The toxin surface addressed here is a hard one to cover because it mixes two chemistries. Arginines and lysines give it a strong positive charge, while tyrosines, isoleucines and a leucine lie among them and offer greasy and aromatic faces. A binder has to answer the charge without leaving the nonpolar patches bare, and it also has to cope with a few acidic residues at the edges.

The target is a bacterial HigB family toxin, from a type II toxin-antitoxin system. The binder is a nanobody. Everything below, structures and rankings alike, is computed from a model's own scoring of the interface; nothing has been measured.

Target sequence: MRIISNRALVEFAQTHPQAQSVLQGWRQVIEKNSFANWAQLKKTFNSVDKVADLAVFDVGGNKYRIIAYIRFEKQILYIKAVLTHSEYDKGAWKS

Starting nanobody: DVQLVESGGGLVQPGGSLRLSCAASESLSNFYLMAWYRQGPGEQRELVAVIDLDGDTDYADSVKGRFTISRDNAKNMVYLLMSNLRPEDTAVYYCNRLGEEPWGQGTQVTVSS

Structure prediction before any mutation:
């Protein structure tokens, strides 16, 4: 599955260097696999949540959230935001 | 608060072209993804085009090869260049941060002979 935009991961890691390996690990799993639907995605990412039309990934042992819009038919994942758990709980990404 | 204001719509003949504009109230450098959506009469709003900060794009199959999304981060503008317009392209077009509320007023595009 192709990721648009890797820049979101890179910039978050610049301000949160401890997230670097976790975000790149997540990226590798997404890029090396195909996910035909939500059920297949949830088999690999069992903690992933669906919120409206968005996927919310819990990465780094509940430290970080990746908010994405997924086009399964095109095998494309659009990164909308990368957040700390605290930032996610404040709901700013929903505005 | 971020506001997105769409403009540039109008009445155009089949085969014609239009350029839609989206003005943002703050720097687009804060937004990794920008999108154009459209909603035709009696239809659900559909994703038309997406662009990231680096200029990577994706399009709905129905507009691929005819529409071009672009962004000017210095001017806080997003554009949709529509070419070879068809009657089925008739819709209200919305600029958005990929499915975020609130939606703007949109800009009407009407393609008729």
């Amino acid at each position: 599955m192709r990721i648009i935009s890797n820049r979101a991961l890179v910039e978050f890691a610049q301000t949160h260097p401890q997230a670097q390996s976790v975000l790149q690990g997540w990226r590798q799993v997404i890029e090396k696999n195909s996910f035909a639907n939500w059920a297949q995605l949830k088999k690999t990412f069992n903690s992933v949540d669906k919120v409206a039309d968005l996927a919310v990934f819990d990465v780094g042992g509940n430290k970080y959230r990746i908010i994405a819009y997924i086009r399964f038919e095109k095998q494309i994942l659009y990164i909308k935001a990368v957040l700390t758990h605290s930032e996610y709980d404040k709901g700013a990404w929903k505005s | 608060d971020v506001q997105l204001v769409e403009s540039g719509g109008g009445l155009v003949q089949p085969g014609g072209s239009l350029r839609l504009s989206c003005a943002a109230s703050e720097s687009l450098s804060n937004f990794y993804l920008m999108a154009w959506y459209r909603q035709g009469p009696g239809e659900q709003r559909e994703l038309v085009a997406v662009i990231d900060l680096d200029g990577d794009t994706d399009y709905a199959d129905s507009v691929k090869g005819r529409f071009t999304i672009s962004r000017d981060n210095a001017k806080n503008m997003v554009y949709l260049l529509m070419s070879n317009l068809r009657p089925e392209d008739t819709a209200v077009y919305y600029c958005n941060r990929l499915g975020e509320e609130p939606w703007g007023q949109g800009t009407q595009v009407t393609v008729s002979s």

Numbering runs sequentially along each chain, not by an antibody scheme. In the starting model, the binder's CDR2 supplies most of the acid: Asp54 pairs with target Arg7, Asp56 with Arg2, and Asp58 with Lys74. Binder Leu33 in CDR1 packs against target Tyr78 and Ile79, and Leu98 in CDR3 against Tyr69. Each step makes two substitutions in the best design so far, the parent.

## Step 1: p.Asp52Glu and p.Glu100Gln

The first substitution, in CDR2, lengthens an acid that packs on target Ile4 and Ser5. The second, in CDR3, neutralises an acid that packs on target Ser95. The pair ranks worse than the parent, which is kept. The model doesn't settle on a trustworthy placement for either new side chain, so the contacts can't say whether the extra length, the lost charge or the combination is responsible.

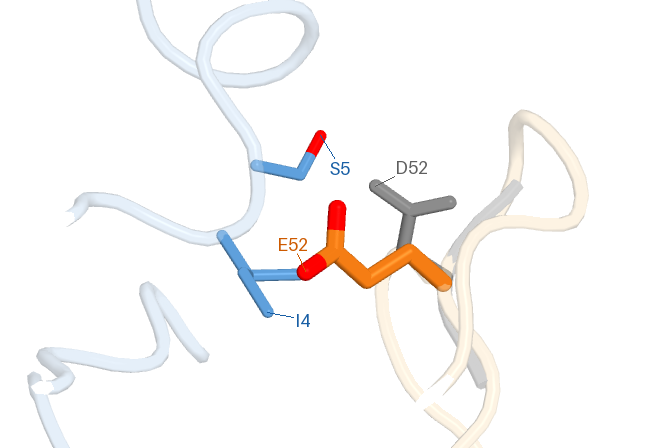
The p.Asp52Glu site with the variant laid onto the earlier design's pose: old side chain gray, new one orange, and target Ile4 and Ser5 blue. In every panel, a dashed line is a polar contact in that particular model; the text counts only contacts that most of the models share.

## Step 2: p.Asp54Gln and p.Leu98Ile

Asp54, in CDR2, forms a salt bridge with target Arg7; Leu98, in CDR3, packs on target Tyr69. This step swaps the acid for a neutral amide and the leucine for its branched isomer. Predicted binding is far weaker, and the parent stands. Neither new residue is placed with confidence. Gln54 can't keep the ion pair, but whether that is the cause stays open, since the change at 98 came with it.

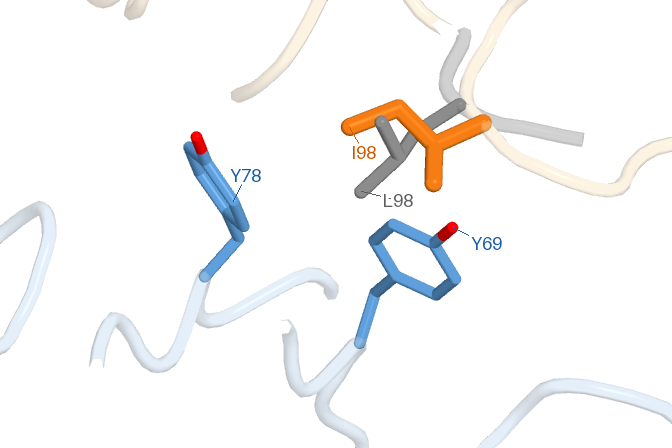
Close-up of p.Leu98Ile with target Tyr69 and Tyr78.

## Step 3: p.Tyr32Phe and p.Leu33Arg

Both residues sit in CDR1. Tyr32 packs on target Ala8 and Glu11 and hydrogen-bonds to Glu11, while Leu33 packs on target Tyr78 and Ile79. The double variant ranks far worse, so the parent is unchanged. No reliable new contacts emerge. A likely reason is polarity: arginine brings a charge to a spot where leucine was making nonpolar contact. Phenylalanine also lacks the hydroxyl needed for Tyr32's hydrogen bond, and the two effects aren't separated.

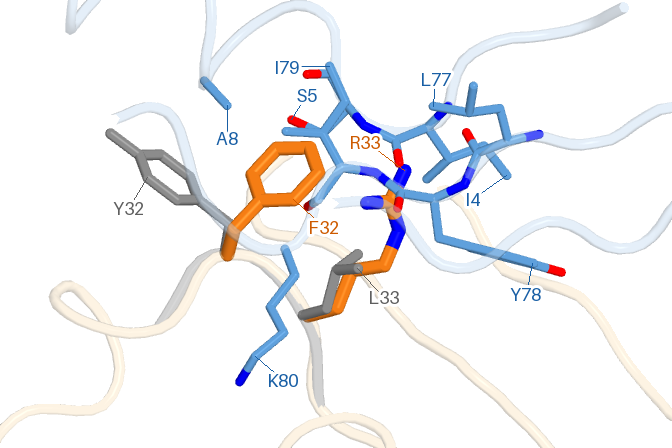
p.Tyr32Phe and p.Leu33Arg, with the variant laid onto the earlier design's pose, near target Ala8, Tyr78, Ile79 and Lys80.

## Step 4: p.Leu98Ile and p.Glu100Gln

Two substitutions already seen in other company now come together in CDR3. In the parent, Leu98 packs on target Tyr69 and Glu100 on target Ser95. This combination ranks better and becomes the new parent. Ile98 now packs on target Leu54 as well as Tyr69, and its backbone hydrogen-bonds to Lys80; Gln100 makes only slight contact with Lys94. The wider nonpolar contact at 98 probably helps, though the step doesn't isolate it from the loss of charge at 100.

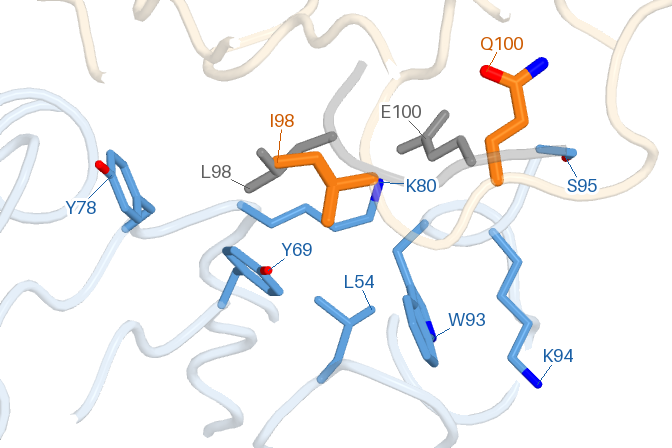
p.Leu98Ile and p.Glu100Gln, with target Leu54, Tyr69, Lys80 and Lys94 among the residues drawn.

## Step 5: p.Asp52Glu and p.Tyr59Gln

In this parent, Asp52 has only marginal contact with target Ile4 and Ser5, and Tyr59 uses its backbone to hydrogen-bond to target Lys74. Both positions are in CDR2. The pair ranks better and is carried forward. Glu52 now packs on target Ile4 and Tyr78, plausibly because its side chain is longer, whereas Gln59 only grazes Arg71.

Contacts shift elsewhere too. Binder Asp56 gains packing and a hydrogen bond with target Tyr78, and Gln100 gains a hydrogen bond to Lys80. In exchange, Ile98 loses its backbone hydrogen bond to Lys80, and Arg97 loses one to the backbone of Ser95. The gain belongs to the pair, not to Glu52 alone.

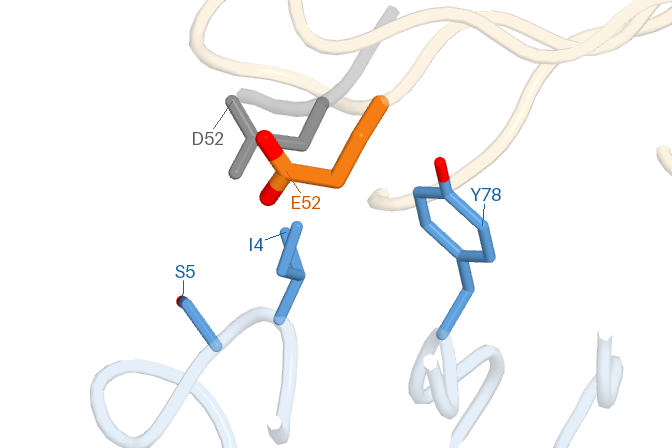
Close-up of p.Asp52Glu with target Ile4, Ser5 and Tyr78.

## Step 6: p.Asp56Phe and p.Asp58Leu

Two CDR2 acids are replaced by nonpolar residues. Asp56 packs on target Ile4 and Tyr78 and hydrogen-bonds to Tyr78. Asp58 is busier: it forms salt bridges with target Arg71 and Lys74, hydrogen-bonds to Tyr69, and packs around all three and Tyr78. The variant ranks far worse and is dropped. Its new contacts can't be read with confidence, but neither phenylalanine nor leucine can pair with the basic residues, which probably matters here.

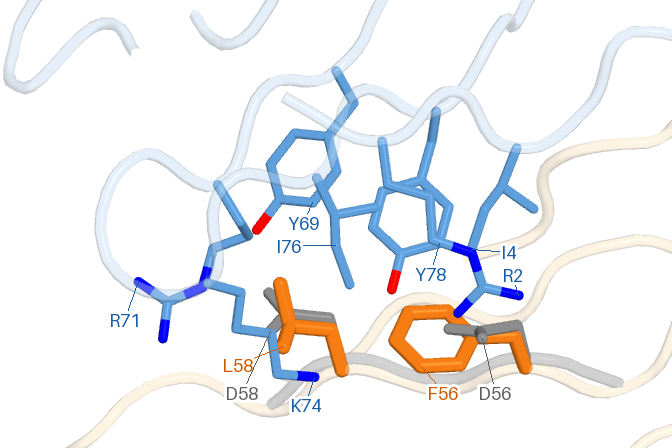
p.Asp56Phe and p.Asp58Leu, with the variant laid onto the earlier design's pose, near target Ile4, Tyr69, Arg71, Lys74 and Tyr78.

## Step 7: p.Tyr32Phe and p.Asp58Tyr

Tyr32 now packs on target Arg7 and Ala8 and keeps its hydrogen bond to Glu11. Asp58 holds the same salt bridges to target Arg71 and Lys74 as before. With both replaced, predicted binding is far weaker, and the parent remains. The model offers no dependable placement for the new rings. Tyrosine at 58 is polar but uncharged, so the likely loss is the ion pairing, with the missing hydroxyl at 32 a possible second cost.

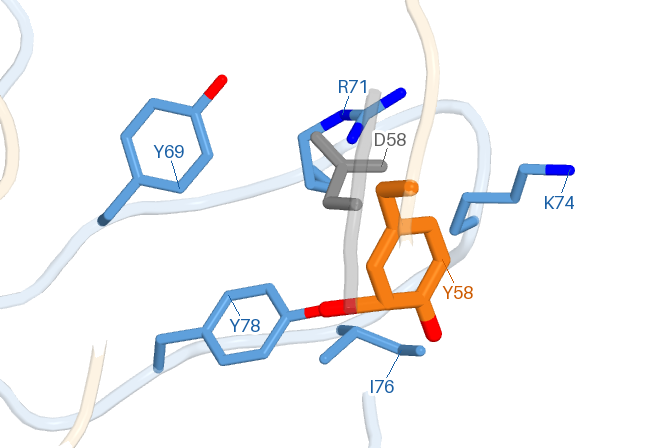
Close-up of p.Asp58Tyr with target Tyr69, Arg71, Lys74, Ile76 and Tyr78.

## Step 8: p.Leu33Gly and p.Val50Pro

Leu33 packs on target Tyr78, Ile79 and Lys80, and its CDR2 neighbor in the interface, Val50, packs on Tyr69. The substitutions leave position 33 without a side chain and put a rigid proline at 50. The result ranks far worse; the parent carries on. No trustworthy pose is available, but glycine has nothing with which to cover the surface that leucine covered. How much the proline adds is unknown.

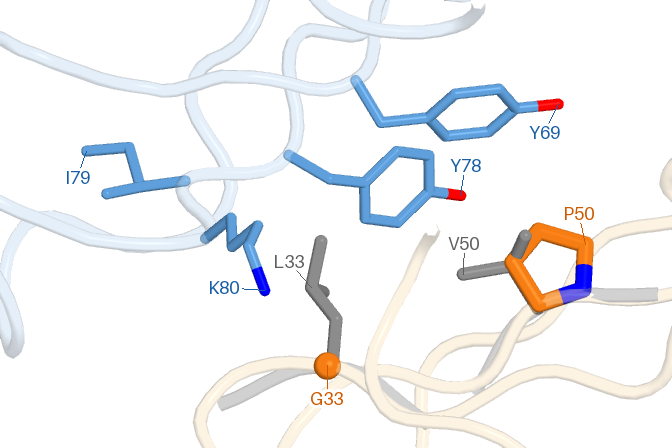
p.Leu33Gly and p.Val50Pro, with the variant laid onto the earlier design's pose, near target Tyr69, Tyr78, Ile79 and Lys80.

## Step 9: p.Leu33Trp and p.Asp58Ile

Here position 33 goes the other way in size, from leucine to a large aromatic, while Asp58, with its salt bridges to target Arg71 and Lys74, becomes isoleucine. Leu33's partners are still target Tyr78, Ile79 and Lys80. The variant falls far behind the parent, which is retained. Its contacts are too uncertain to interpret. Isoleucine can't replace the lost charge, and tryptophan may simply be too bulky for leucine's place; either could suffice.

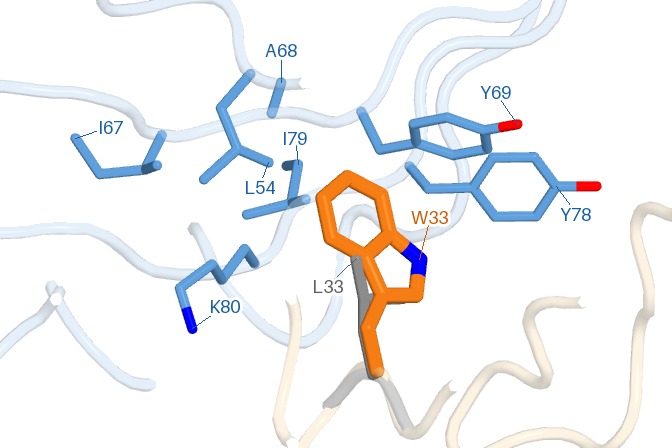
p.Leu33Trp, with the variant laid onto the earlier design's pose, near target Leu54, Tyr69, Tyr78, Ile79 and Lys80.

## Step 10: p.Leu53Tyr and p.Asp58Phe

Binder Leu53, in CDR2, packs on target Arg7. Asp58 again gives up its place between target Arg71 and Lys74, this time to phenylalanine. Predicted binding is far weaker than the parent's, and neither substitution is kept. Nothing reliable can be said about where the two rings go. An aromatic ring at 58 brings no negative charge to the two basic residues, a probable cost; the effect of tyrosine at 53 is hidden behind it.

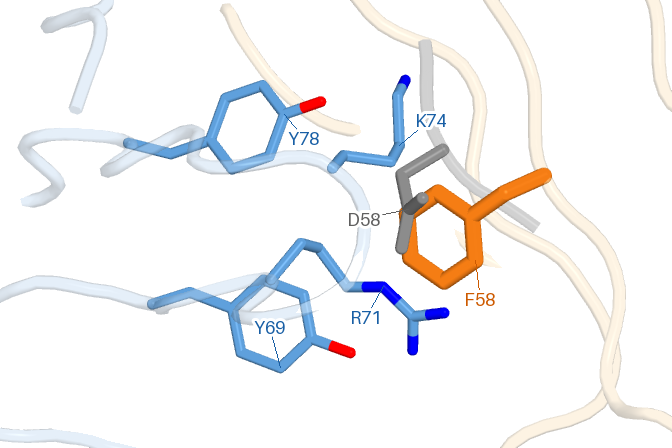
Close-up of p.Asp58Phe with target Tyr69, Arg71, Lys74 and Tyr78.

## Step 11: p.Asp54Lys and p.Asp58Arg

Both substitutions reverse a charge. Asp54 forms a salt bridge with target Arg7, and Asp58 forms two, with Arg71 and Lys74. The variant ranks far worse, leaving the parent in place. The model finds no convincing arrangement for the new side chains. Repulsion is the natural inference, because positive residues now face positive residues where ion pairs used to be.

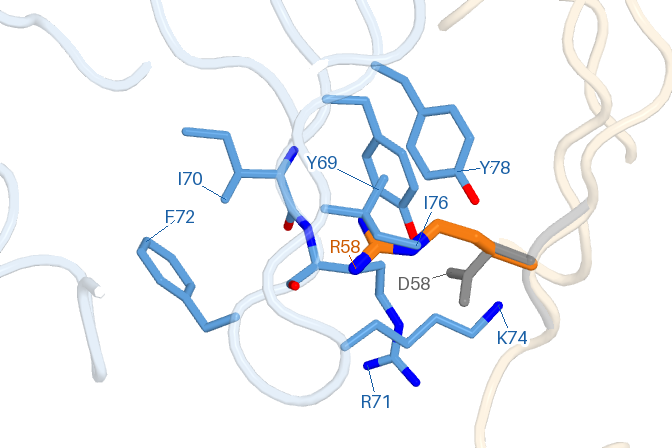
p.Asp58Arg, with the variant laid onto the earlier design's pose, near target Tyr69, Arg71, Lys74 and Tyr78.

## Step 12: p.Leu33Glu and p.Asp56His

Leu33 keeps its packing on target Tyr78, Ile79 and Lys80; Asp56 packs on Ile4 and Tyr78 and hydrogen-bonds to Tyr78. One position gains an acid and the other loses one. The exchange ranks far worse, and the parent survives it. No confident contacts replace the old ones. Glutamate is probably a poor substitute for leucine's nonpolar packing, even with a lysine nearby, but the histidine may share the blame.

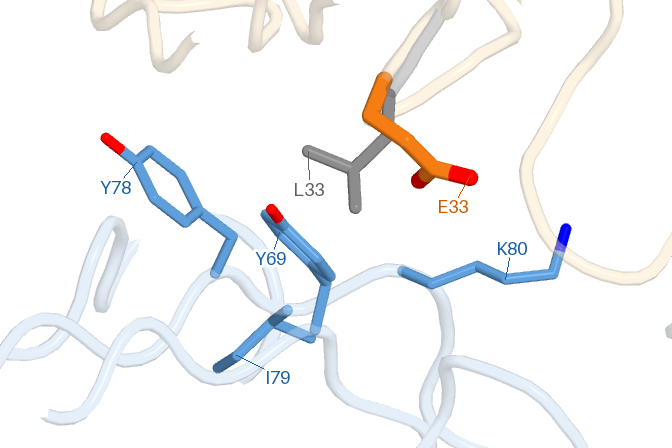
p.Leu33Glu, with the variant laid onto the earlier design's pose, near target Tyr69, Tyr78, Ile79 and Lys80.

## Step 13: p.Glu52Asn and p.Asp58Leu

Glu52, which packs on target Ile4 and Tyr78, becomes a shorter neutral residue, and Asp58 becomes leucine again. Predicted binding is far weaker, so the parent holds. This time the contacts are readable. Asn52 keeps Tyr78 but loses Ile4. Leu58 still packs on target Arg71, Lys74 and Tyr78, yet its salt bridges and its hydrogen bond to Tyr69 are gone.

Binder Asp56 also lets go of Tyr78, and Gln100 loses its hydrogen bond to Lys80. New contacts, including a hydrogen bond from Asp54 to target Ser5, don't make up for this. Touching the basic residues seems to be no replacement for pairing with them.

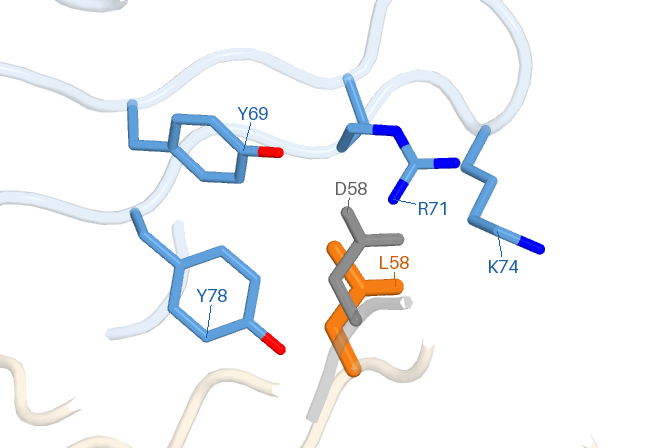
Close-up of p.Asp58Leu with target Tyr69, Arg71, Lys74 and Tyr78.

## Step 14: p.Asp54Gln and p.Gly99Ser

Asp54 still forms its salt bridge with target Arg7, and Gly99, in CDR3, has only a faint contact with Lys94. The step neutralises the first and gives the second a small hydroxyl side chain. It ranks better, and the design becomes the parent. Gln54 lies only loosely near target Ser5 and Arg7, and binder Leu53 no longer packs on Arg7.

On the other side, Ser99 hydrogen-bonds to target Asp53, as does framework Tyr37. Polar contacts to that acid may outweigh the lost ion pair, although the two substitutions aren't tested apart.

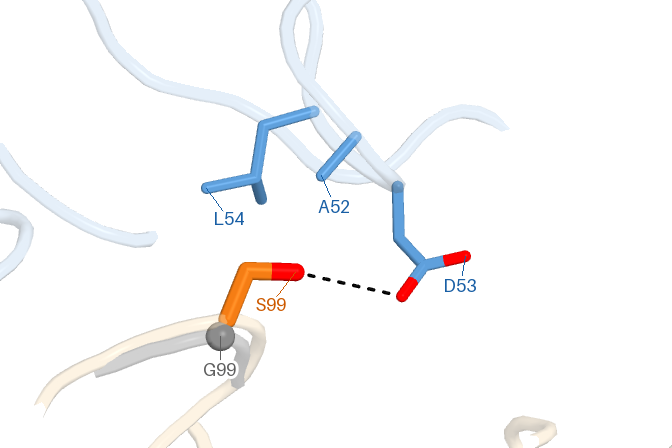
Close-up of p.Gly99Ser with target Ala52, Asp53 and Leu54.

## Step 15: p.Leu33Gln and p.Ile98Val

Both substitutions touch the nonpolar side of the interface. Leu33 packs on target Tyr78, Ile79 and Lys80. Ile98 packs on Leu54 and Tyr69, with its backbone hydrogen-bonded to Lys80. The variant ranks far worse and goes no further. Its pose is too doubtful to supply new contacts. Glutamine's polar end is likely ill suited to leucine's position, while valine's smaller side chain may also cost some packing.

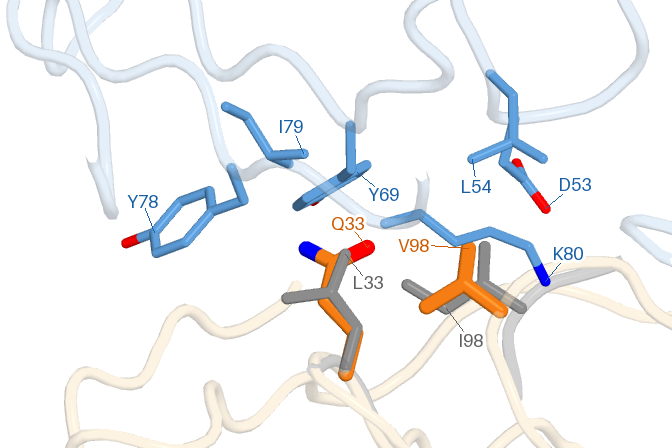
p.Leu33Gln and p.Ile98Val, with the variant laid onto the earlier design's pose, near target Leu54, Tyr69, Tyr78, Ile79 and Lys80.

## Step 16: p.Thr57Ser and p.Arg97Phe

Each old residue contributes through its backbone: Thr57 hydrogen-bonds to target Lys74, and Arg97 to Lys80. The pair ranks worse, so the parent stays. Phe97 keeps the backbone bond to Lys80, but Ser57's now goes to Tyr78. Nearby, Asp58 loses its hydrogen bond and packing with target Tyr69, and Gln100 loses its hydrogen bond to the backbone of Ala92. These losses fit the weaker prediction, but they don't show which substitution sets them off.

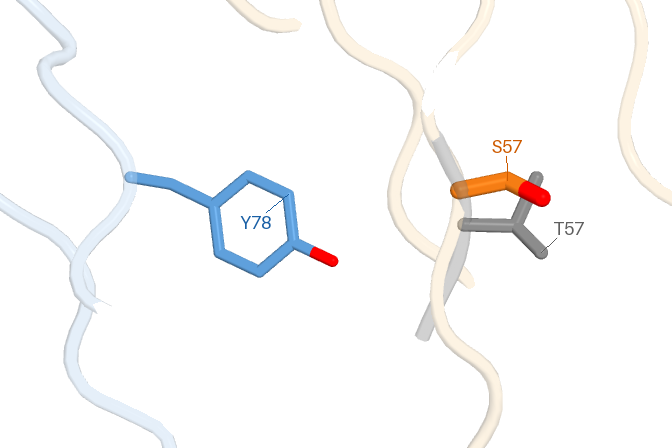
Close-up of p.Thr57Ser with target Tyr78.

## Step 17: p.Asp58Leu and p.Gln100Glu

Asp58 has its salt bridges to target Arg71 and Lys74 and its hydrogen bond to Tyr69. Gln100 hydrogen-bonds to Lys80 and to the backbone of Ala92, and packs on Trp93 and Lys94. The double substitution ranks far worse, and the parent is kept. No new contact is reliable. Loss of the acid at 58 is the likelier problem, since a glutamate at 100 would at least have lysines nearby; that remains an inference.

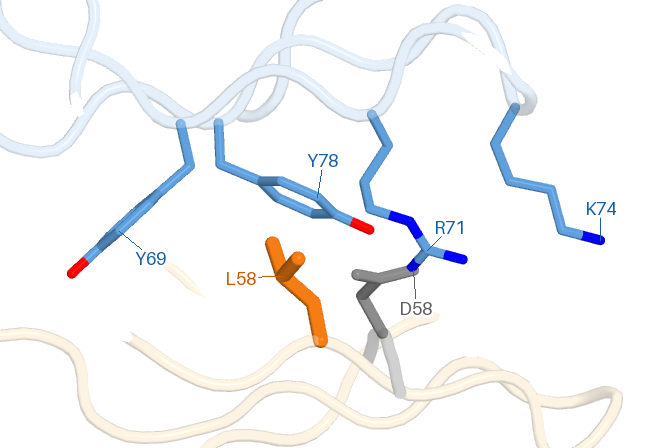
Close-up of p.Asp58Leu with target Tyr69, Arg71, Lys74 and Tyr78.

## Step 18: p.Leu33Val and p.Asp58Ser

These are milder replacements: a slightly smaller nonpolar residue for Leu33, which packs on target Tyr78, Ile79 and Lys80, and a small polar one for Asp58, with its two salt bridges. Even so, predicted binding is far weaker, and the parent is not displaced. The new side chains have no dependable placement. Serine can hydrogen-bond but carries no charge, so the ion pairs are again the probable loss, with valine's contribution unresolved.

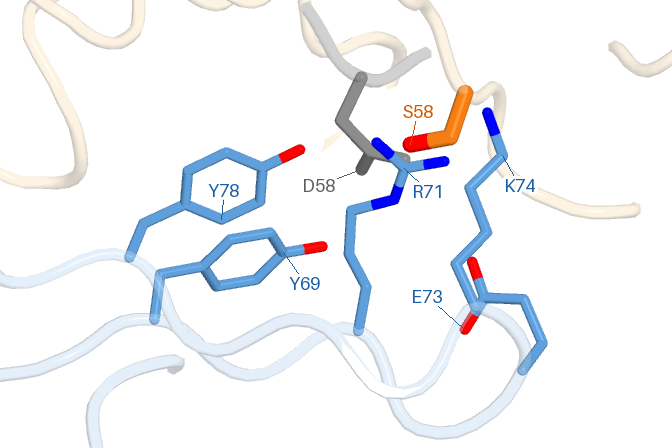
Close-up of p.Asp58Ser with target Tyr69, Arg71, Glu73, Lys74 and Tyr78.

## The final design

The best design is the one from step 14. It differs from the start by p.Asp52Glu, p.Asp54Gln, p.Tyr59Gln, p.Leu98Ile, p.Gly99Ser and p.Glu100Gln. It ranks far better than the starting nanobody, and its modelled interface is confident.

Final nanobody: DVQLVESGGGLVQPGGSLRLSCAASESLSNFYLMAWYRQGPGEQRELVAVIELQGDTDQADSVKGRFTISRDNAKNMVYLLMSNLRPEDTAVYYCNRISQEPWGQGTQVTVSS

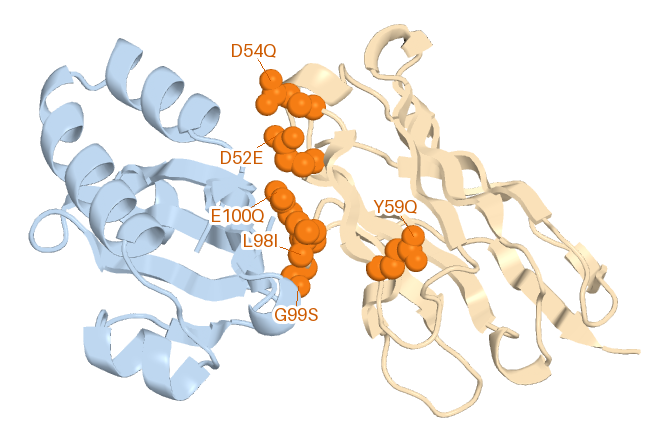
The whole final complex, target pale blue and binder pale orange, with the side chains that differ from the start shown as orange spheres.

## What this target wants from a binder

The predictions favor an acid at binder position 58, set against target Arg71 and Lys74. Leucine, tyrosine, isoleucine, phenylalanine, arginine and serine all appear there in steps that rank far worse. Each came with a partner, so the case is strong but not isolated. Asp56, beside target Ile4 and Tyr78, also looks worth keeping, on thinner evidence.

Position 33 appears to want leucine itself, against target Tyr78, Ile79 and Lys80. Larger, smaller, polar and charged replacements all sit in losing pairs. Tyr32, with its hydroxyl near target Glu11, is best left alone on the same kind of evidence. At 98, isoleucine suits the nonpolar ground between target Leu54 and Tyr69 in the best designs.

Around these anchors, polar side chains do well: glutamate at 52, serine at 99 near target Asp53, and glutamine at 100 near Lys80 and the backbone of Ala92. All three arrived in pairs, and both p.Asp52Glu and p.Glu100Gln also belong to a step that ranks worse, so context matters. Not every acid is essential either, since glutamine at 54 is accepted alongside Ser99. What to avoid, by these predictions, is giving up the charge at 58, placing positive charge against the arginines and lysines, and disturbing the leucine at 33.